Minibinder mutations at a loop-and-helix patch of S-adenosylmethionine synthetase

The binder covers a patch of loops and short helical stretches on a protein listed as S-adenosylmethionine synthetase from Pseudomonadota, possibly a single domain of it. One side of the patch presents a tryptophan, a cysteine and a proline in a row. The other mixes small hydrophobic side chains with arginine and lysine.

Target sequence: MKVQLLVSKWCPSCPQAEIIWKEAAEKRPMDLEILDVADKAGREVVSRLRIKTVPAVVIDGALKAVGVQPLSQVLQLLDT

Starting binder, 92 residues: SSEVKKFKEKAKEGVEDPEEVKLMIYYILDQGHLEMAEVFFKLIKKVAKKSKNKKMRKLEKIAEKLVKVLKNGGDPEAIEEIKKELDKIFDD

Folding the sequences together gives this model.
């Protein structure tokens, strides 16, 4: 399962999303990649999926969540 | 606030990029954050004054409208107008 967390340096809620998703990766098998929207790889995902806000979570190429969710909600998302 | 101060510092590079400015506007709209909108407008105003990118001047005008709409309580019709204008800037 490939998880891409899209973030930016100016996004105040993005550091919390990074903490939560790194913790989720310790509890569930995933390839977690954190992509800054200023970088080529992050830009490609934003453009392709027409992502409008950060933080955003892309799982196996599909946008699954935006904003910050508590860990329990993240784990529930991963278990479906 | 501390959150707005960090935004001001960290946004300086991103406001030179129209694609990142689009994300900033949507973020501010989602938060309904008037103080952040005011700081954002000041940043983009400086960049738009010196930018050779045509989108930056249009985005500056949207940033000004964003502040006005949030000062007036975030009227849903005014918010949808901003989103429509923003998306139009990036249409082919």
């Amino acid at each position: 399962m490939k998880v891409q967390l899209l973030v930016s340096k100016w996004c105040p809620s993005c550091p919390q999303a990074e903490i939560i998703w790194k913790e989720a990766a310790e509890k569930r098998p995933m390839d977690l990649e954190i992509l800054d929207v200023a970088d080529k790889a992050g830009r490609e995902v934003v453009s392709r999926l027409r992502i409008k806000t950060v933080p955003a979570v892309v799982i196996d190429g599909a946008l699954k969540a935006v904003g910050v969710q508590p860990l329990s909600q993240v784990l529930q998302l991963l278990d479906t | 606030s501390s959150e707005v101060k960090k935004f001001k510092e960290k946004a300086k590079e991103g406001v030179e990029d129209p694609e990142e400015v689009k994300l900033m506007i949507y973020y501010i709209l989602d938060q309904g954050h008037l103080e952040m909108a005011e700081v954002f407008f000041k940043l983009i105003k400086k960049v738009a004054k010196k930018s050779k990118n045509k989108k930056m001047r249009k985005l500056e005008k949207i940033a000004e409208k964003l502040v006005k709409v949030l000062k007036n309580g975030g009227d849903p019709e005014a918010i949808e107008e901003i989103k429509k204008e923003l998306d139009k800037i990036f249409d082919d």

All structures here are models, and the effects on binding are estimated from them without any experimental test.

The starting binder makes contact mostly through its first two helices, which lie against the target segment from K9 to S13 and reach across to target V37, K52 and T53. Binder D17 and D87 form salt bridges with target R43 and K52, respectively. Each variant is built on and compared with the template, meaning the best design so far. Mutations always refer to the binder.

The first variant combines K10L and A11P in helix 1, where K10 rests on target K9 and W10, and A11 grazes the same tryptophan. Computed binding goes down sharply, and the model finds no reliable pose. Proline lacks a backbone amide hydrogen and may disrupt the helix, although its effect cannot be separated from that of the leucine.

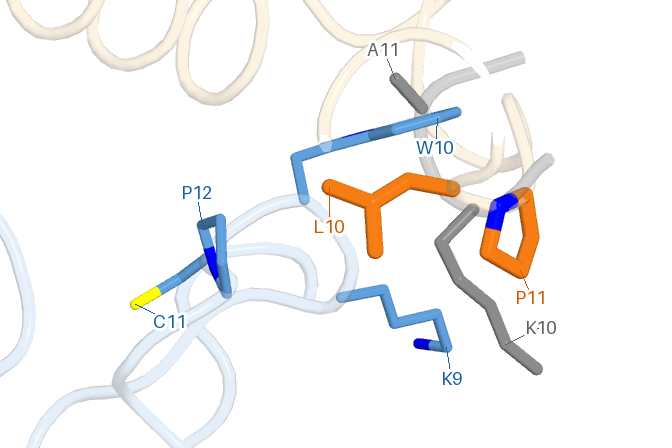
K10L and A11P beside target K9, W10, C11 and P12, with old side chains in gray, new ones in orange and target residues in blue. Only one of the repeated predictions is pictured each time, with dashes for its possible hydrogen bonds; the discussion ignores those that don't recur across predictions.

G14E and K68R change positions in helices 1 and 4 that have no consistent contact with the target. The variant ranks far lower. Neither new side chain engages the target, but binder Y27 loses its hydrogen bond to target S13, and binder E20 lies near the like charge of target D36. Any effect seems indirect, and the contacts do not reveal its source.

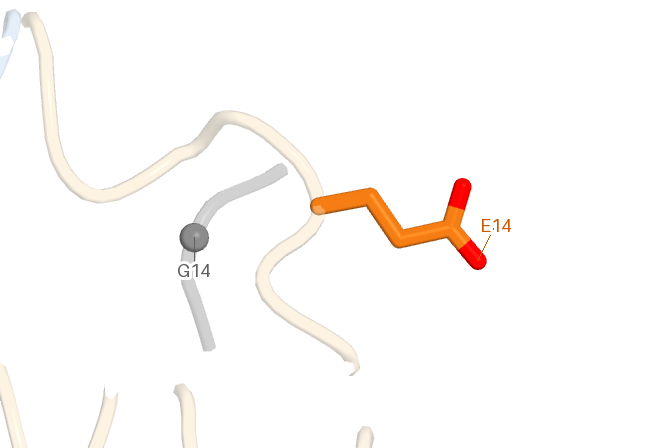
G14E, with the old binder overlaid on the new pose and no target residue near enough to draw.

K6Y and E19F put aromatic rings in helices 1 and 2, replacing residues without steady target contacts. The predicted effect is strongly negative. Y6 hydrogen-bonds to the backbone of target K9 and lies against C11, P12 and P15, while F19 meets target R43 and V46. However, the binder shifts, and its E20, L23 and Y27 give up interactions with target W10. Those losses may outweigh the added packing.

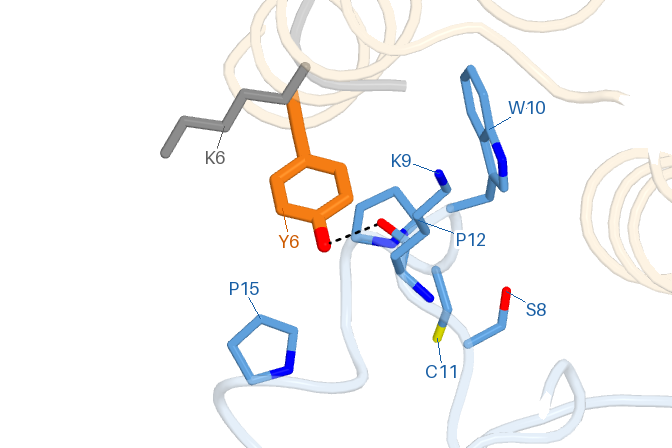
K6Y with target S8, K9, W10, C11, P12 and P15.

K22R and Y27H both fall in helix 2. K22 makes no regular target contact, whereas Y27 lies along target W10, C11 and P12 and hydrogen-bonds to S13. This variant ranks much worse, and its placement is uncertain. Histidine is shorter and more polar than tyrosine, making it the likelier cause.

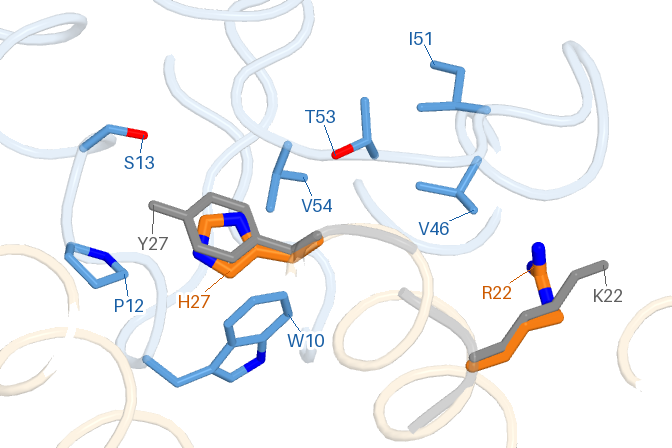
Y27H and K22R, overlaid on the template's pose, with target residues including W10, P12, S13 and T53.

F7D replaces a ring that presses on target W10, and D17E lengthens the loop residue paired with target R43. Predicted affinity falls steeply. E17 keeps the salt bridge, but D7 has no steady contact, and the binder moves, taking its E3 off target P12 and its K10 off target W10. A small carboxylate is probably a poor substitute for a hydrophobic ring beside tryptophan.

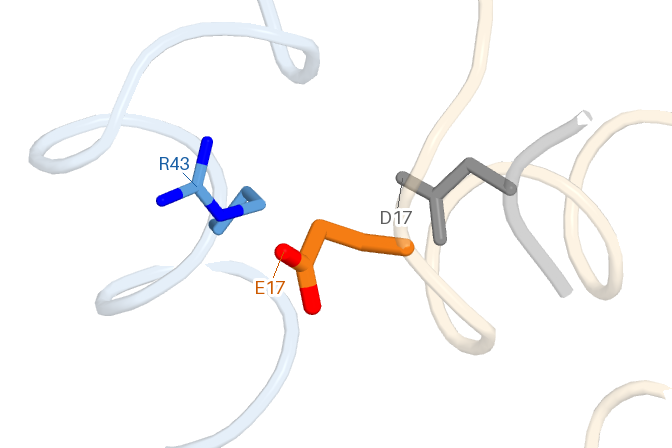
D17E with target R43.

F7T and A11G shrink two helix 1 residues, one packed against target W10 and the other just brushing it. Computed binding goes down by a wide margin, with no dependable model of the complex. Threonine offers less nonpolar surface and glycine tends to loosen helices, so either could contribute.

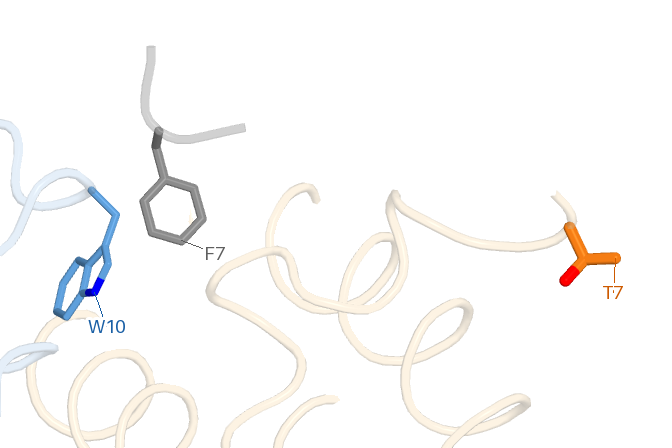
F7T, overlaid on the template's pose, with target W10.

E3A trims a side chain that touches target P12, and K6Y again replaces the lysine that has no steady partner. The variant ranks higher and becomes the template. A3 still touches P12, while Y6 covers target W10, C11 and P12 and hydrogen-bonds to the backbone of K9. Aromatic rings pack well against proline, and alanine favors a helix, so both mutations may help. Binder E20 loses contact with target V37.

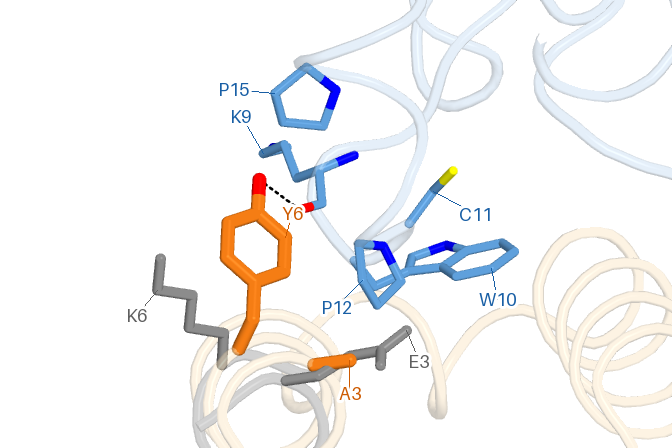
K6Y and E3A with target K9, W10, C11, P12 and P15.

Y6V and F7M exchange the neighboring rings of helix 1, which both touch target W10, with Y6 also reaching K9, C11 and P12. The predicted effect is large and negative. V6 retains only W10, M7 makes no consistent contact, and binder Y27 loses its hydrogen bonds to target S13. Broad rings appear to fit this loop better than branched or flexible side chains.

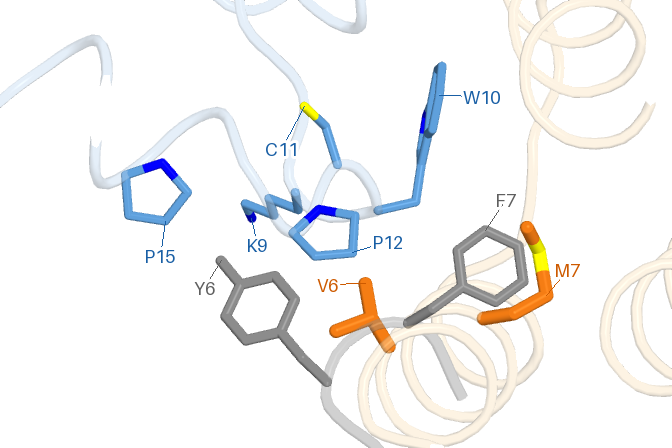
Y6V and F7M with target K9, W10, C11, P12 and P15.

Y27H is next tested alone. In this template, Y27 packs along target W10, C11 and P12 and hydrogen-bonds to both the side chain and backbone of S13. The variant ranks far worse and has no well-defined pose. This mutation is therefore enough for a large predicted loss, probably because histidine cannot match the tyrosine's combination of packing surface and hydroxyl reach.

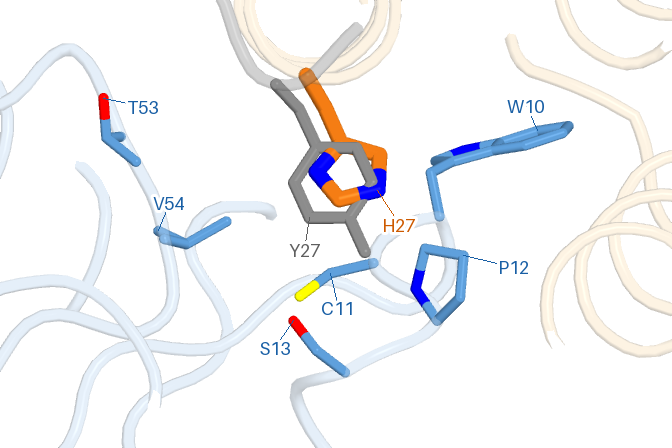
Y27H with target W10, C11, P12, S13, T53 and V54.

E19F replaces a glutamate that now skims target R43, and D87E lengthens the helix 5 residue that forms a salt bridge with target K52. Predicted affinity rises, and both mutations join the template. F19 lies against target R43 and V46, while E87 hardly reaches K52. The ring, well suited to valine and the flat face of arginine, is the likelier source of the gain, though it is not isolated. Y6 and F19 now coexist without the earlier pose shift, so their effect seems to depend on the surrounding sequence.

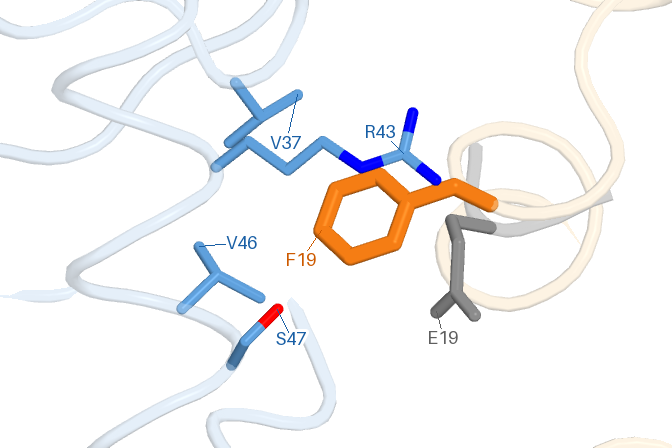
E19F with target V37, R43, V46 and S47.

K10I and M24L alter two residues that flank target W10, with binder K10 also touching target K9. The variant ranks much lower, and the model cannot place it reliably. Both replacements are branched and may follow the flat indole ring less well than the long, flexible originals.

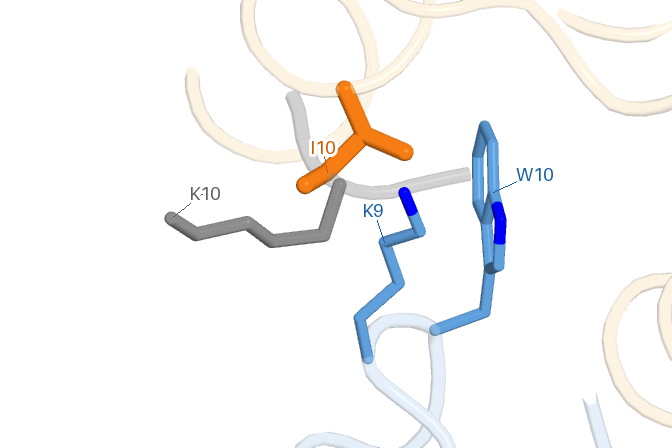
K10I with target K9 and W10.

Y27H returns alongside V47A in helix 3. Y27 packs against target W10 and P12 and hydrogen-bonds to S13, while binder V47 has no steady target contact. Computed binding goes down heavily. H27 keeps only P12, and binder L23 leaves target W10. A new salt bridge from binder E13 to target K9 apparently does not compensate. The result matches that of Y27H alone and says little about V47A.

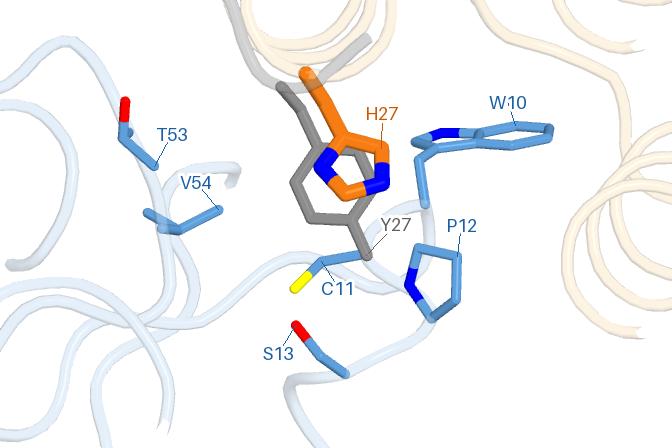
Y27H with target W10, C11, P12, S13, T53 and V54.

A3E restores the original glutamate next to target P12, and A11E puts another where alanine lightly touches target W10. The predicted effect is strongly negative, and the pose is unresolved. The starting design docks with E3, which casts more suspicion on A11E. There may be little room for a charged side chain there.

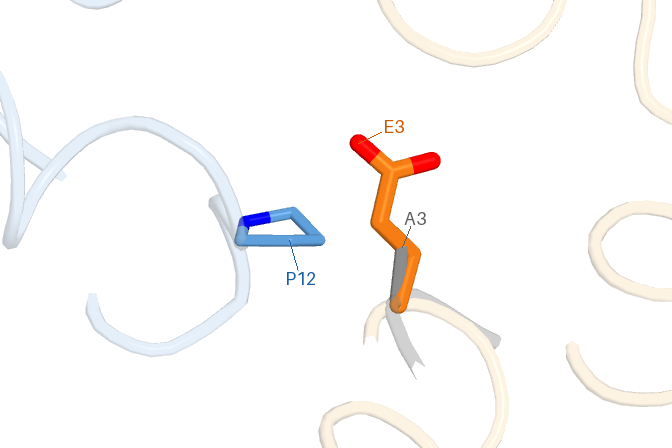
A3E with target P12.

K10R and M24L revisit the pair around target W10, this time keeping the positive charge on the residue that also touches target K9. The variant ranks far worse, again without a trustworthy pose. M24L is common to both variants at this pair, suggesting that leucine fits poorly in place of methionine.

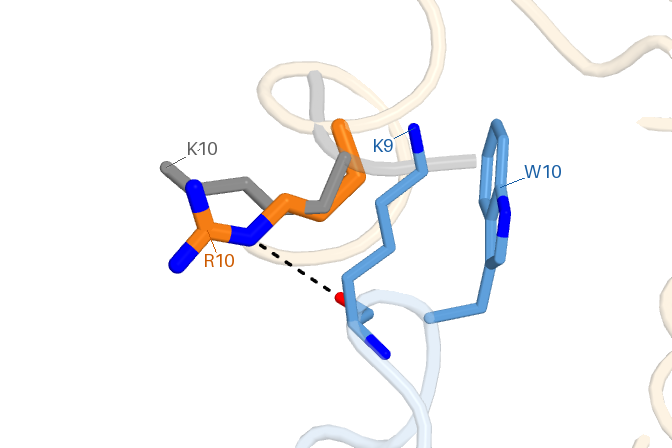
K10R with target K9 and W10.

E20L replaces a glutamate that hydrogen-bonds to target W10 and touches A38. It comes with Y27H, at the tyrosine spanning target W10, P12 and S13. Predicted affinity falls a long way. L20 meets target V37 and A38, while H27 touches only W10. The histidine could account for the whole loss, leaving the leucine's effect open.

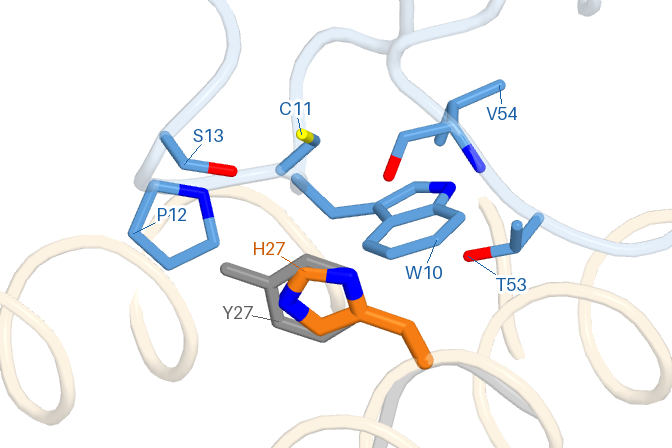
Y27H with target W10, C11, P12, S13, T53 and V54.

F7L and Y26M remove rings that lie against target W10 and K52, respectively. Computed binding goes down greatly, and no convincing pose emerges. Even a hydrophobic replacement may lack the flat face that F7 offers the tryptophan, but losing Y26's cover of the lysine side chain could also matter.

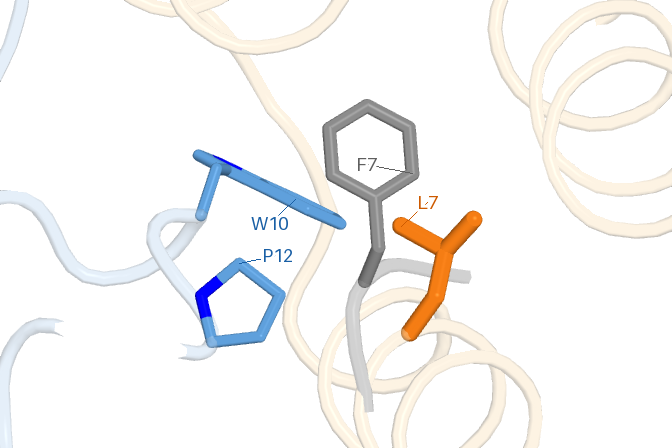
F7L with target W10 and P12.

L23T changes only the helix 2 leucine that touches target W10, V37 and K52. The variant ranks far lower and cannot be docked with confidence. Leucine links the two sides of the patch, and a shorter, polar threonine probably leaves a gap between them while weakening the helix.

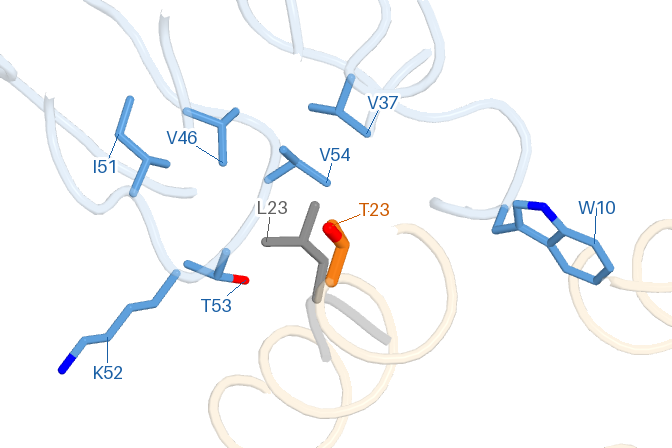
L23T with target residues including W10, V37, K52 and T53.

K10R is now made by itself, at the lysine resting on target K9 and W10. The predicted effect is positive, and this variant becomes the template. R10 keeps the same partners, although binder Y6 loses its hydrogen bond to the backbone of target K9. Arginine's flat, charged end may lie better against the indole, but the contacts alone do not explain the gain. The result also points to M24L as the source of the loss when the two are combined.

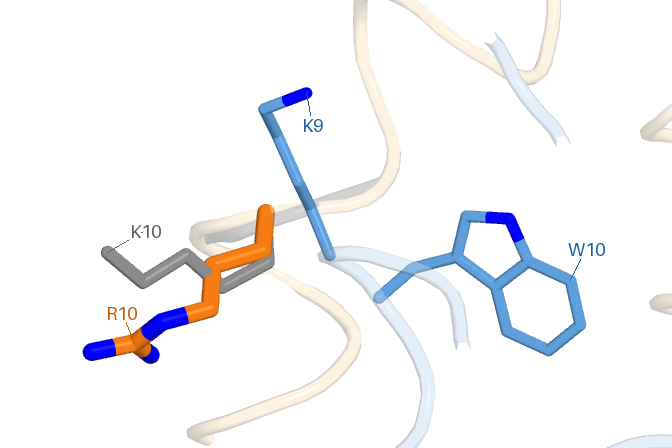
K10R with target K9 and W10.

E20L is also tried singly, removing the glutamate that hydrogen-bonds to target W10 and touches A38. Predicted affinity is about unchanged, so the template keeps E20. L20 packs against target V37 and A38, and binder L23 gains a backbone hydrogen bond to target T53, while several contacts elsewhere lapse, including that of binder R10 with target W10. The gains and losses appear to cancel.

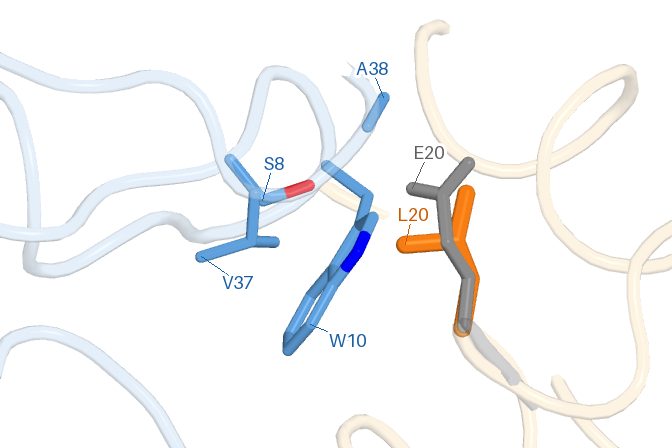
E20L with target S8, W10, V37 and A38.

The best design overall carries E3A, K6Y, K10R, E19F and D87E. It ranks far higher than the starting binder, and its interface is modeled with confidence.

Final sequence: SSAVKYFKERAKEGVEDPFEVKLMIYYILDQGHLEMAEVFFKLIKKVAKKSKNKKMRKLEKIAEKLVKVLKNGGDPEAIEEIKKELEKIFDD

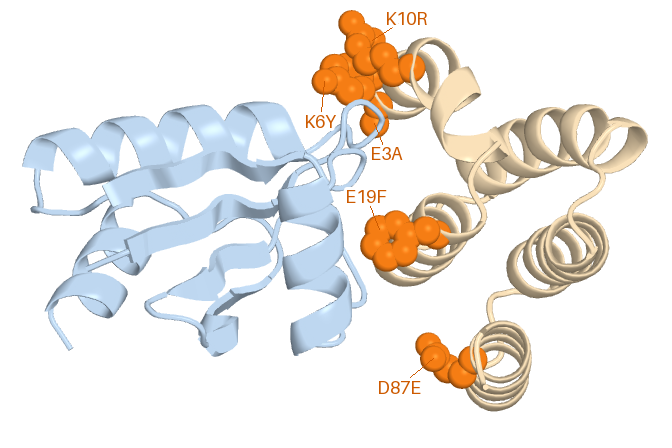
The whole final complex, with the target in pale blue, the binder in pale orange and side chains that differ from the start as orange spheres.

The predictions favor a binder that surrounds target W10 and follows the adjoining loop through P12 and S13. Single mutations give the clearest guidance: tyrosine at binder position 27 to pack on the loop and hydrogen-bond to target S13, leucine at 23 to span target W10, V37 and K52, and arginine over lysine at 10. Combined mutations suggest aromatic rings at binder positions 6 and 7, flexible methionine at 24, and alanine at 3 and 11.

Across the patch, the favored design sets binder F19 against target R43 and V46, pairs D17 with target R43, and lays Y26 along target K52. Binder position 20 accepts glutamate or leucine, and the original salt bridge to target K52 appears dispensable. The predictions argue against histidine at 27, threonine at 23 and probably leucine at 24. They also discourage stripping the rings from helix 1, placing proline, glycine or glutamate at 11, and adding contacts at the cost of the packing around target W10.